# Redesigning an antibody against a bacillibactin transport regulator

The target was the bacillibactin transport regulator from Solibacillus, possibly just one domain of it: MNGLRNAELVDKVVILVEKYSVHGYCLALVEEIIADEYPNYNMIFQQQVGMPVNEYITKVRLHKAEGLLEDTEMDFKEISKMIGMNGYFEFTQLFKRFHGVTPVDYRNQLHKQG

The starting antibody Fv, numbered sequentially along each chain, was: VH: QVQLQESGPGLVKPSETLSLTCTVSGFSLNNNLIHWVRQAPGKGLEWLGVILGLGETRYNTPFTSRLTISVDTSKNQFSLKLSSVTAADTAVYYCARSQTFPLEHWGQGTLVTVSS VL: EIVLTQSPDFQSVTPKEKVTITCRASQSVGRRLHWYQQKPDQSPKLLIKHASTLESGIPSRFSGSGSGTDFTLTINSLEAEDAATYYCQQHRLFLITFGQGTKLEIK

Computed backbone of the complex, before any changes:
């Protein structure tokens, strides 16, 4: 019973984050929709997914940035705005933390492969 | 070390625009909301509004025609402008930070007096 | 608009006693209710979130309960430093309101 309920919670949060991740209100929206039924949703999500919801939102945003780096020539300041981040410096630091390389290096590696 | 600090003029004349700045540090603006709350002398807390993400705002209904909240992310500064002020707008003005809706960190507040 | 009505407005209290403050919402807010403490000449401080979750660093003598329309803040063994004004706060559809406040003073 708890395992099925926990899986249901994770599915609901993932759907919301995938849809709204680039908006600054994403975490507040998850709480608005989820917390009445699941008051401890963030603890359960962290236990099941391995990270809290706010960190998961950042991960999804950075994954969308990866797509923009691959598919466009958009500059990094514009990419940071598109994914809901506060600017180029924060974007670069978070991207490097999650991917191990800077956005510049990531895009350069794509050019070499291509 | 999260910090929020309000600044602005302590005195504003009736009918003019009250203008305040909240300077923030110690947290990423990513996934954080900035609220403005005021407290008239001897009275309770009154929520004014919030700025979401990169500029979307929500205002308390009585203030929708007079209130503007904005952000300058390059300076980590949030601004409040309240037009056409009266003596009823005299209050301590706070900015506060939340990840969702509990207001987890508050500035020290700044008193604004509306007087001729 | 959702109105939060606190009771009492003011209470003179004795140290080590149990103190109960209530907050009633005009419409159901689920568990979307939070409690703040404001000491004289200080900014408000978050005590309890989501009706009953104690904020980090807040003493365990504070507790919260309730859901829907009726909420309670309890101070189990009052200390002198707890003399303050207490506010409840709700949110619905990204709009926030506060209760009018409850002032506790030491006898």
């Amino acid at each position: 019973m708890n395992g099925l309920r926990n899986a249901e919670l994770v599915d609901k949060v993932v759907i919301l984050v995938e849809k709204y991740s680039v908006h600054g209100y994403c975490l507040a929206l998850v709480e608005e929709i989820i917390a009445d039924e699941y008051p401890n949703y963030n603890m359960i999500f962290q236990q099941q997914v391995g990270m809290p919801v706010n960190e998961y939102i950042t991960k999804v945003r950075l994954h969308k940035a990866e797509g923009l780096l691959e598919d466009t020539e958009m500059d990094f300041k514009e990419i940071s705005k598109m994914i809901g981040m506060n600017g180029y410096f924060e974007f670069t630091q978070l991207f490097k933390r999650f991917h191990g390389v800077t956005p510049v290096d990531y895009r350069n590696q794509l050019h070499k492969q291509g | 070390q999260v910090q929020l600090q309000e600044s602005g003029p302590g005195l504003v004349k009736p009918s003019e625009t009250l203008s305040l700045t909240c300077t923030v540090s110690g947290f990423s603006l990513n996934n954080n909301l900035i609220h403005w709350v005021r407290q008239a002398p001897g009275k309770g807390l009154e929520w004014l509004g919030v700025i979401l993400g990169l500029g979307e705002t929500r205002y308390n209904t009585p203030f929708t025609s007079r209130l503007t909240i904005s952000v300058d992310t390059s300076k980590n500064q949030f601004s409040l402008k309240l037009s056409s002020v009266t003596a009823a707008d005299t209050a301590v003005y706070y900015c506060a930070r939340s990840q969702t809706f509990p207001l987890e960190h508050w500035g020290q507040g700044t008193l604004v007096t509306v007087s001729s | 608009e959702i109105v939060l009505t606190q009771s009492p407005d003011f209470q003179s209290v004795t140290p080590k006693e149990k103190v109960t403050i209530t907050c009633r919402a005009s419409q159901s807010v689920g568990r979307r209710l939070h409690w703040y403490q404001q000491k004289p000449d200080q900014s408000p401080k978050l005590l309890i979130k989501h009706a009953s979750t104690l904020e980090s660093g807040i003493p365990s003598r504070f507790s919260g309960s309730g859901s829907g329309t009726d909420f309670t803040l309890t101070i189990n063994s009052l200390e002198a430093e707890d003399a303050a004004t207490y506010y409840c706060q709700q949110h619905r559809l990204f709009l926030i309101t506060f209760g009018q406040g409850t002032k506790l003073e030491i006898k």

Every structure and every effect of a substitution here was computationally predicted, not measured.

## Mutant 1

We began with heavy-chain Phe101 to Tyr, and predicted binding was essentially unchanged. In CDR-H3, phenylalanine had rested against target Ala28 and Glu32. Tyrosine stayed on Ala28 and hydrogen-bonded to Glu32, while light-chain Phe94 lost its packing on target Leu29. Gain and loss may have cancelled, and the parent sequence stayed.

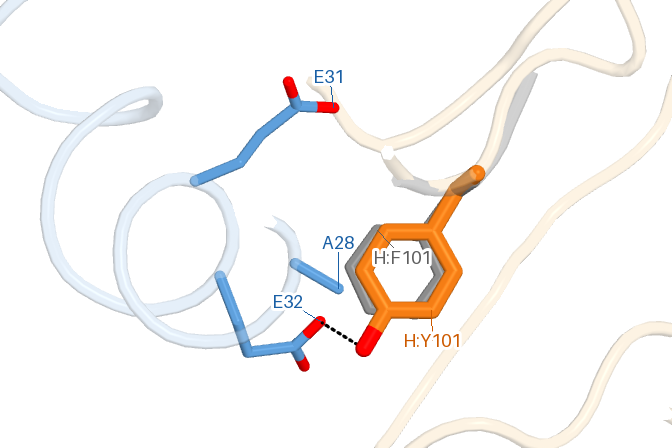
Heavy-chain Phe101 (gray) to Tyr (orange), with target Ala28, Glu31 and Glu32 (blue). In every panel, a dashed line is a polar contact in that particular model; the text counts only contacts that most of the models share.

## Mutant 2

Light-chain Val29 to Arg, in CDR-L1, left predicted binding about the same. Valine had only grazed target Asp36, and arginine only grazed target Glu32. A positive charge looked attractive near those acids, but it formed no salt bridge and was not kept.

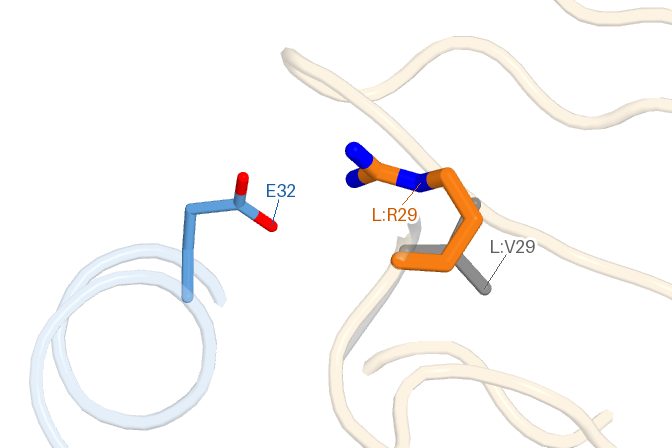
Light-chain Val29 to Arg, with target Glu32.

## Mutant 3

Heavy-chain Leu33 to Thr and Leu54 to Phe were together predicted to bind worse. Both leucines had been peripheral, the first near target Gly24, the second near target Met85 and Asn86. The mutant could not be placed reliably, so contacts offered no explanation.

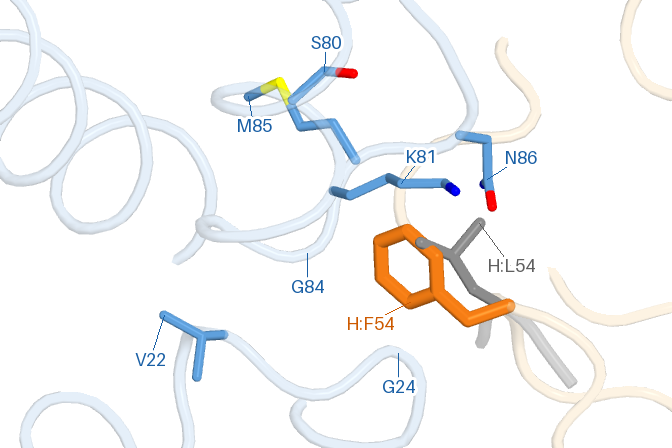
Heavy-chain Leu54 to Phe, with target residues including Lys81, Met85 and Asn86.

## Mutant 4

With heavy-chain Leu52 to Phe and light-chain Phe94 to Met, predicted binding held level. The new CDR-H2 ring kept leucine's contact with target Tyr25 and added Gly24. In CDR-L3, methionine retained target Ala28 and Leu29 but traded Tyr25 for Glu32. These hydrophobic replacements seemed tolerated as a pair, though neither was carried forward.

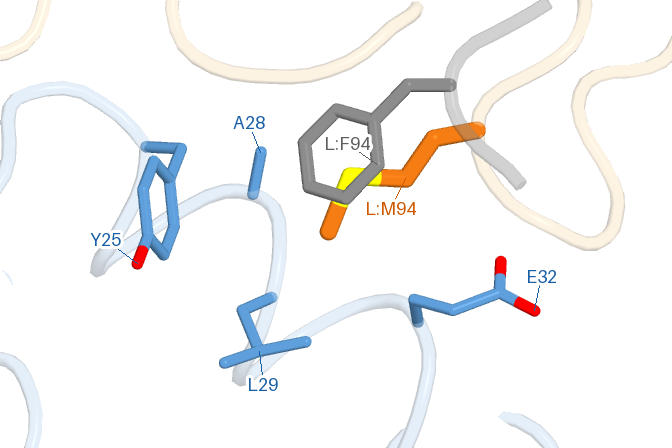
Light-chain Phe94 to Met, with target Tyr25, Ala28, Leu29 and Glu32.

## Mutant 5

Next came heavy-chain Glu56 to Asp with light-chain Gly30 to Phe and Ala51 to Val, and predicted binding improved. The shorter aspartate largely withdrew from target Tyr25, and light-chain position 51 made no lasting contact before or after. The new CDR-L1 phenylalanine lay against target Asp36, which glycine had hardly reached. That added surface was a plausible contributor, though this mutant could not isolate it. All three substitutions entered the parent sequence.

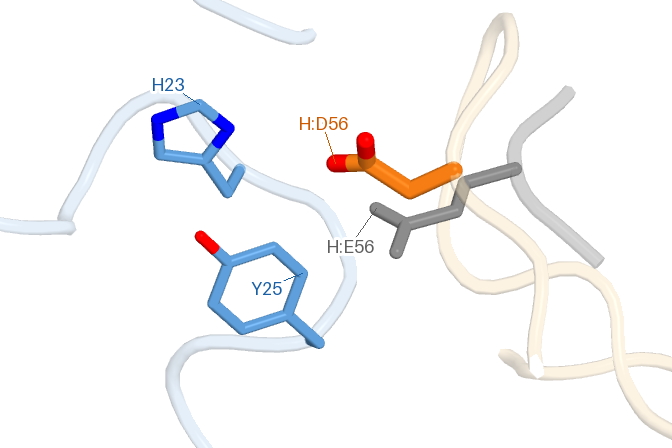
Heavy-chain Glu56 to Asp, with target His23 and Tyr25.

## Mutant 6

Heavy-chain Asn31 to Ser, Asp56 to Asn and Phe101 to Lys were predicted to destabilize the complex severely. Asn31 had hydrogen-bonded to target Arg61, Asp56 had brushed target Tyr25, and Phe101 had covered target Ala28, Glu31 and Glu32. No dependable structure emerged. Perhaps a complementary charge could not replace the ring's packing, but any of the substitutions might have been responsible.

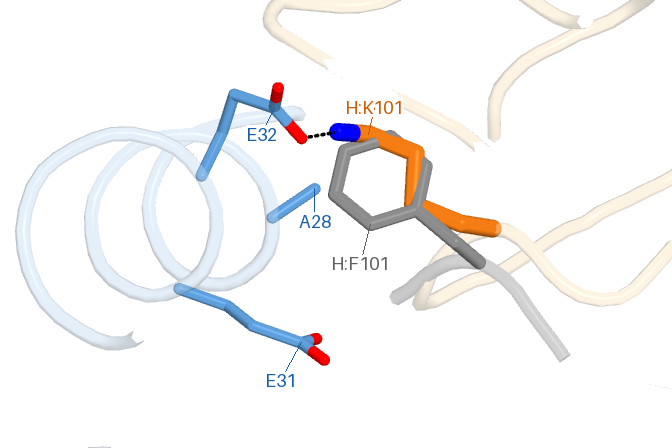
Heavy-chain Phe101 to Lys, with target Ala28, Glu31 and Glu32.

## Mutant 7

Heavy-chain Asn30 to Ser with Gln99 to Met gave stronger predicted binding. Both original residues had only skimmed the target. The smaller serine, in CDR-H1, settled against target Met85 and hydrogen-bonded to Glu90 and, through its backbone, to Arg61. Methionine, in CDR-H3, packed against target Leu27 and Asn54, plausibly suiting that leucine better than a polar amide had. Both joined the parent sequence, with the credit unresolved.

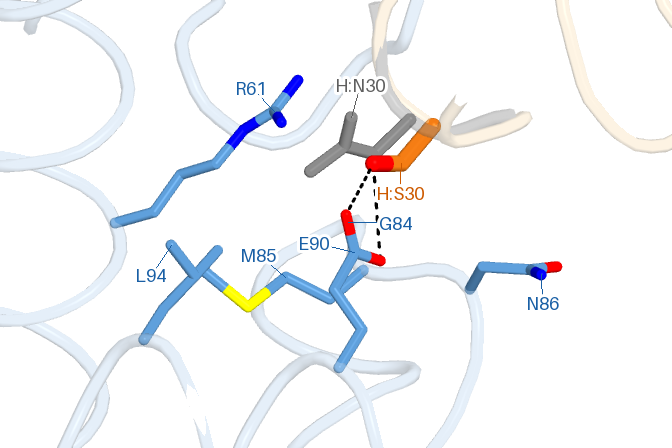
Heavy-chain Asn30 to Ser, with target residues including Arg61, Met85 and Glu90.

## Mutant 8

Combining heavy-chain Phe101 to Trp with light-chain Phe30 to Gly sharply reduced predicted binding. Tryptophan stayed on target Ala28 and hydrogen-bonded to its backbone, but gave up the packing on Glu31 and Glu32. Glycine, meanwhile, all but lost target Asp36. Either loss could have mattered, and new contacts elsewhere apparently did not compensate.

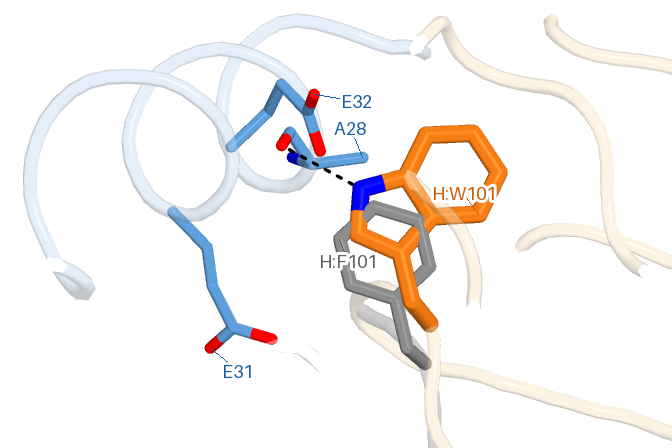
Heavy-chain Phe101 to Trp, with target Ala28, Glu31 and Glu32.

## Mutant 9

Heavy-chain Asn31 to Tyr plus Phe101 to Met was expected to hurt binding. Tyrosine exchanged the hydrogen bond to target Arg61 for bonding and packing with target Thr58. Methionine scarcely reached target Glu31, abandoning the patch the ring had covered. Heavy-chain Ser30 also came off target Met85, so no single cause stood out.

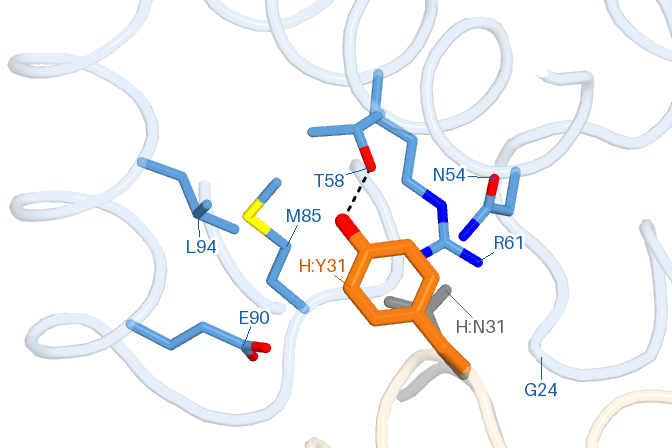
Heavy-chain Asn31 to Tyr, with target residues including Thr58 and Arg61.

## Mutant 10

With heavy-chain Thr100 to Lys and light-chain Arg92 to Asn, the antibody was predicted to bind far worse. Threonine had nestled against target Leu27, Ala28 and Glu31, hydrogen-bonding to the last, whereas arginine had merely brushed target Glu32. Lysine may have been too long for that site, but with paired substitutions and no trustworthy structure, this remained a guess.

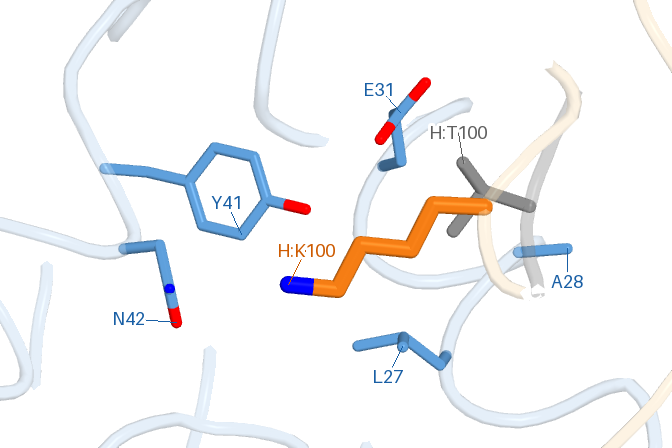
Heavy-chain Thr100 to Lys, overlaid on the parent's pose, with target residues including Leu27, Ala28 and Glu31.

## Mutant 11

Light-chain Phe30 to Gly, on its own, made predicted binding much weaker. Packing on target Asp36 dwindled to a glancing touch, with no other contact changed. Here we had a clean test: the phenylalanine mattered, probably through that packing. Its removal could also have sufficed to explain mutant 8, leaving tryptophan's effect unknown.

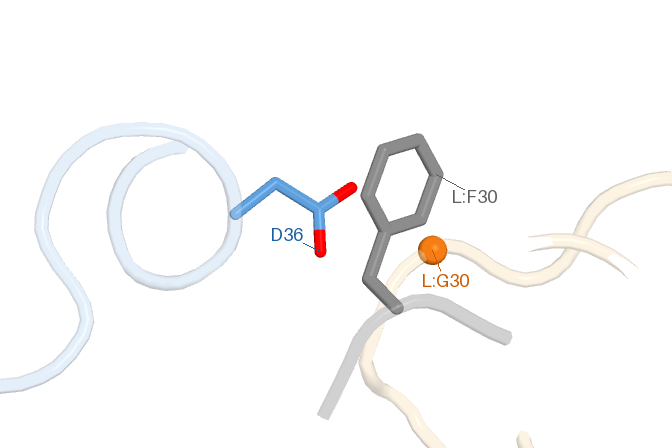
Light-chain Phe30 to Gly, with target Asp36.

## Mutant 12

Heavy-chain Leu29 to Ser was predicted to stabilize the complex. Leucine had leaned on target Asn86, while serine made only faint contacts, so the interest lay in its neighbours. Heavy-chain Phe27 now packed against target Glu90, and heavy-chain Ser30 gained hydrogen bonds to target Thr58, although it and heavy-chain Ser28 lost theirs to Glu90. Shedding bulk probably let CDR-H1 resettle. The parent sequence took on this serine.

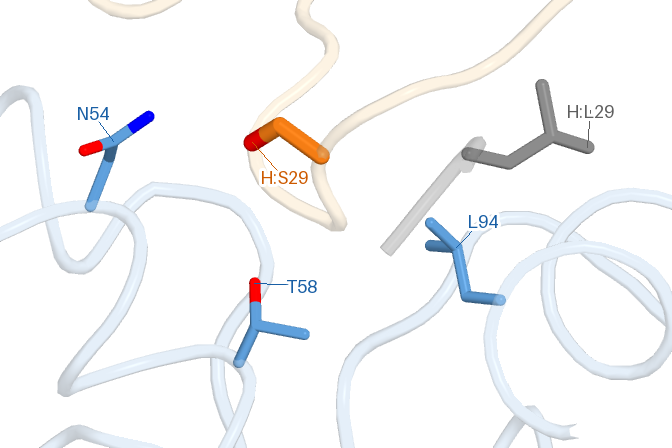
Heavy-chain Leu29 to Ser, the old binder overlaid on the new pose, with target Asn54, Thr58 and Leu94.

## Mutant 13

Heavy-chain Gly26 to Gln and Ser28 to Val, with light-chain Phe94 to Ala, greatly reduced predicted binding. Glycine had lain near target Gln93, serine's backbone had bonded to target Arg97, and phenylalanine had spanned target Tyr25, Ala28 and Leu29. Stripping that hydrophobic cover was one suspect, but the modelled complex was too uncertain to tell.

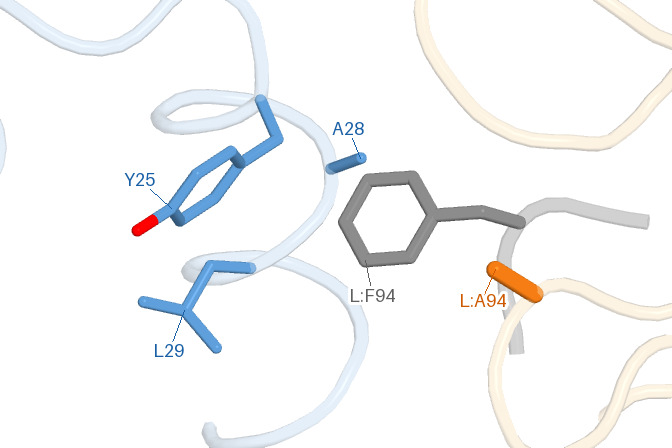
Light-chain Phe94 to Ala, with target Tyr25, Ala28 and Leu29.

## Mutant 14

Light-chain Phe30 to Gly, now in the parent sequence carrying heavy-chain Ser29, again weakened predicted binding. The position lost steady contact with target Asp36, and heavy-chain Asn31 lost its hydrogen bond to target Arg61. The penalty was plain, though less severe than before.

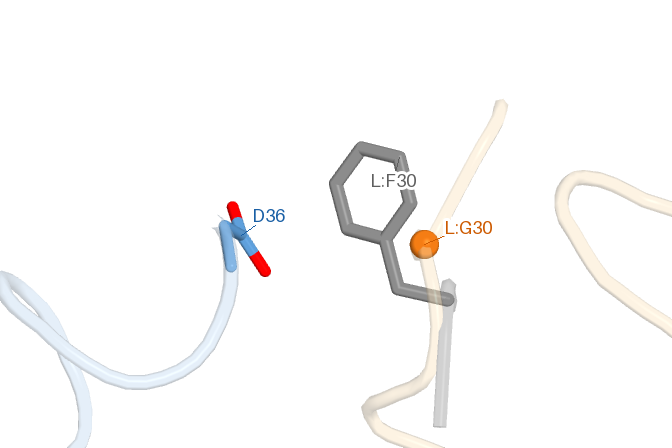
Light-chain Phe30 to Gly, beside target Asp36.

## Mutant 15

Heavy-chain Phe101 to Ile was expected to hurt binding badly. The ring had covered target Ala28 and Glu31, while isoleucine kept only Ala28. Farther off, heavy-chain Ser30 loosened from target Thr58, and heavy-chain Asn31 lost its bond to the backbone of target Asn54. Since tyrosine had been tolerated earlier, a flat ring seemed to matter more than hydrophobicity alone.

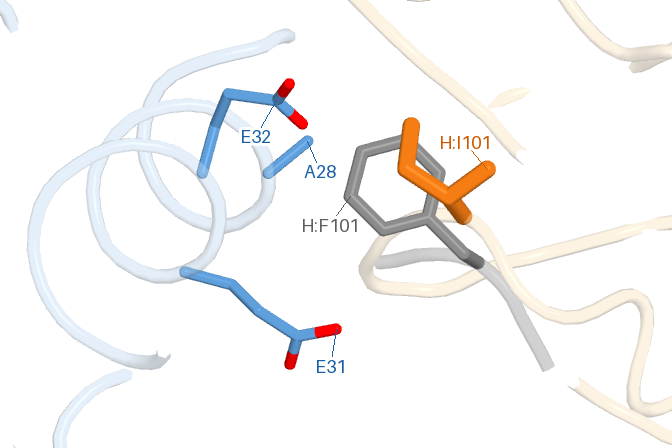
Heavy-chain Phe101 to Ile, with target Ala28, Glu31 and Glu32.

## Mutant 16

After heavy-chain Phe27 to His, Ser30 to Ile and Leu52 to Ser, predicted binding was far weaker. Histidine let go of target Glu90 and Gln93. Isoleucine packed broadly but lacked serine's hydrogen bonds to target Thr58 and Arg61. Position 52 lost its packing and backbone bond with target Tyr25, resting on Gly24 instead. Added packing apparently could not offset these combined losses.

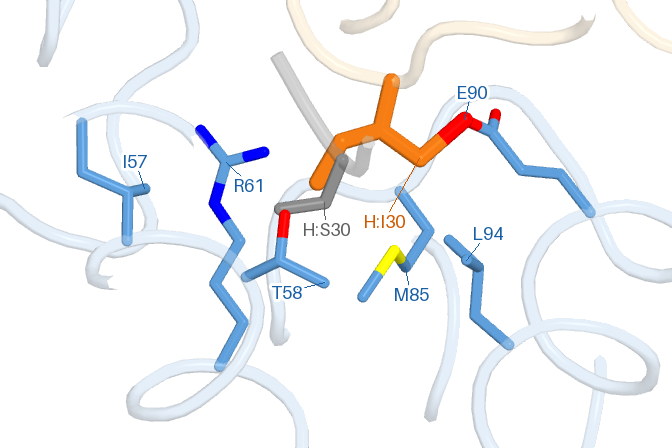
Heavy-chain Ser30 to Ile, with target residues including Thr58, Arg61, Met85 and Glu90.

## Mutant 17

Heavy-chain Ser30 to His with light-chain His50 to Phe was predicted to destabilize the complex. The bulkier residue at position 30 lay against target Asn54, giving up the bonds to Thr58 and Arg61. In CDR-L2, phenylalanine touched target Glu31 but could not hydrogen-bond to it as histidine had. Either polar loss might have been responsible.

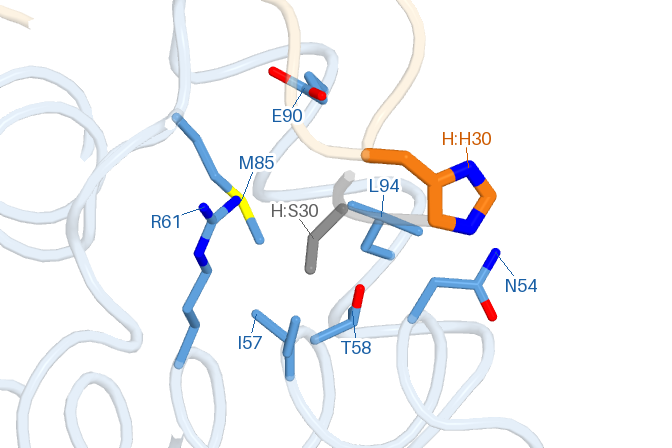
Heavy-chain Ser30 to His, with target residues including Asn54, Thr58 and Arg61.

## Mutant 18

Heavy-chain Ser30 to Thr and light-chain Phe94 to Tyr yielded a mutant predicted to bind much worse. Serine had fitted among target Thr58, Arg61 and Met85, and phenylalanine against target Tyr25, Ala28 and Leu29. An extra methyl or hydroxyl might have crowded either site, but no reliable structure was available to show it.

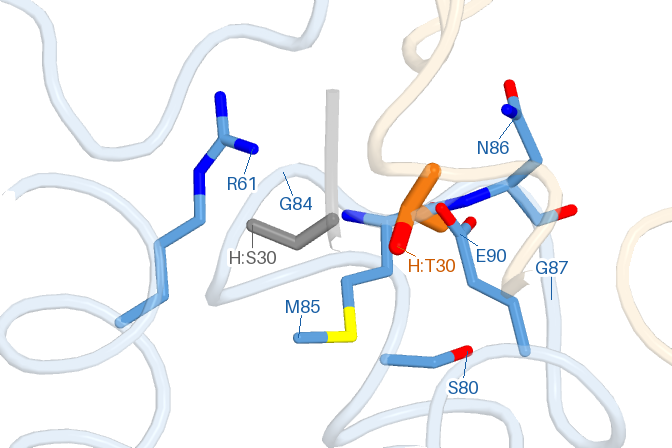
Heavy-chain Ser30 to Thr, overlaid on the parent's pose, with target residues including Arg61, Met85 and Glu90.

## What the predictions favored

The best design overall was mutant 12: VH: QVQLQESGPGLVKPSETLSLTCTVSGFSSSNNLIHWVRQAPGKGLEWLGVILGLGDTRYNTPFTSRLTISVDTSKNQFSLKLSSVTAADTAVYYCARSMTFPLEHWGQGTLVTVSS VL: EIVLTQSPDFQSVTPKEKVTITCRASQSVFRRLHWYQQKPDQSPKLLIKHVSTLESGIPSRFSGSGSGTDFTLTINSLEAEDAATYYCQQHRLFLITFGQGTKLEIK

It carried heavy-chain Leu29 to Ser, Asn30 to Ser, Glu56 to Asp and Gln99 to Met, plus light-chain Gly30 to Phe and Ala51 to Val. Its interface was confidently modelled, and it was predicted to bind far better than the start.

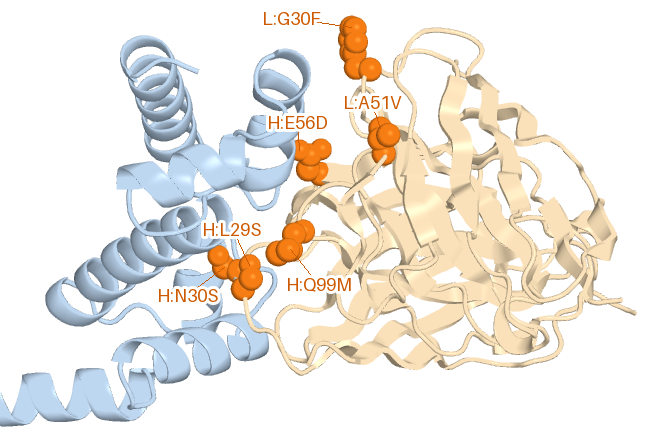
The final complex, with the target pale blue, the binder pale orange and side chains differing from the start as orange spheres.

So what did this target want? Along its surface from Tyr25 to Asp36, the predictions favored packing, even against acidic residues. The clearest cases were phenylalanine at light-chain 30 and phenylalanine or tyrosine at heavy-chain 101. Combined substitutions suggested sizeable hydrophobic residues at heavy-chain 52 and 99 and light-chain 94. Polar partners completed that patch: heavy-chain Thr100 and light-chain His50 for target Glu31, and light-chain Arg32 for target Asp36.

Around target Thr58, Arg61 and Glu90, the predictions favored a small, polar stretch of CDR-H1, with heavy-chain Ser29 apparently making room and Ser30, Asn31 and Asn32 supplying hydrogen bonds.

They argued most directly against glycine at light-chain 30 and isoleucine at heavy-chain 101. Less certainly, because other substitutions came along, they disfavored enlarging heavy-chain Ser30, shrinking the hydrophobic residues on target Tyr25, and putting lysine into CDR-H3 merely because acids lay nearby.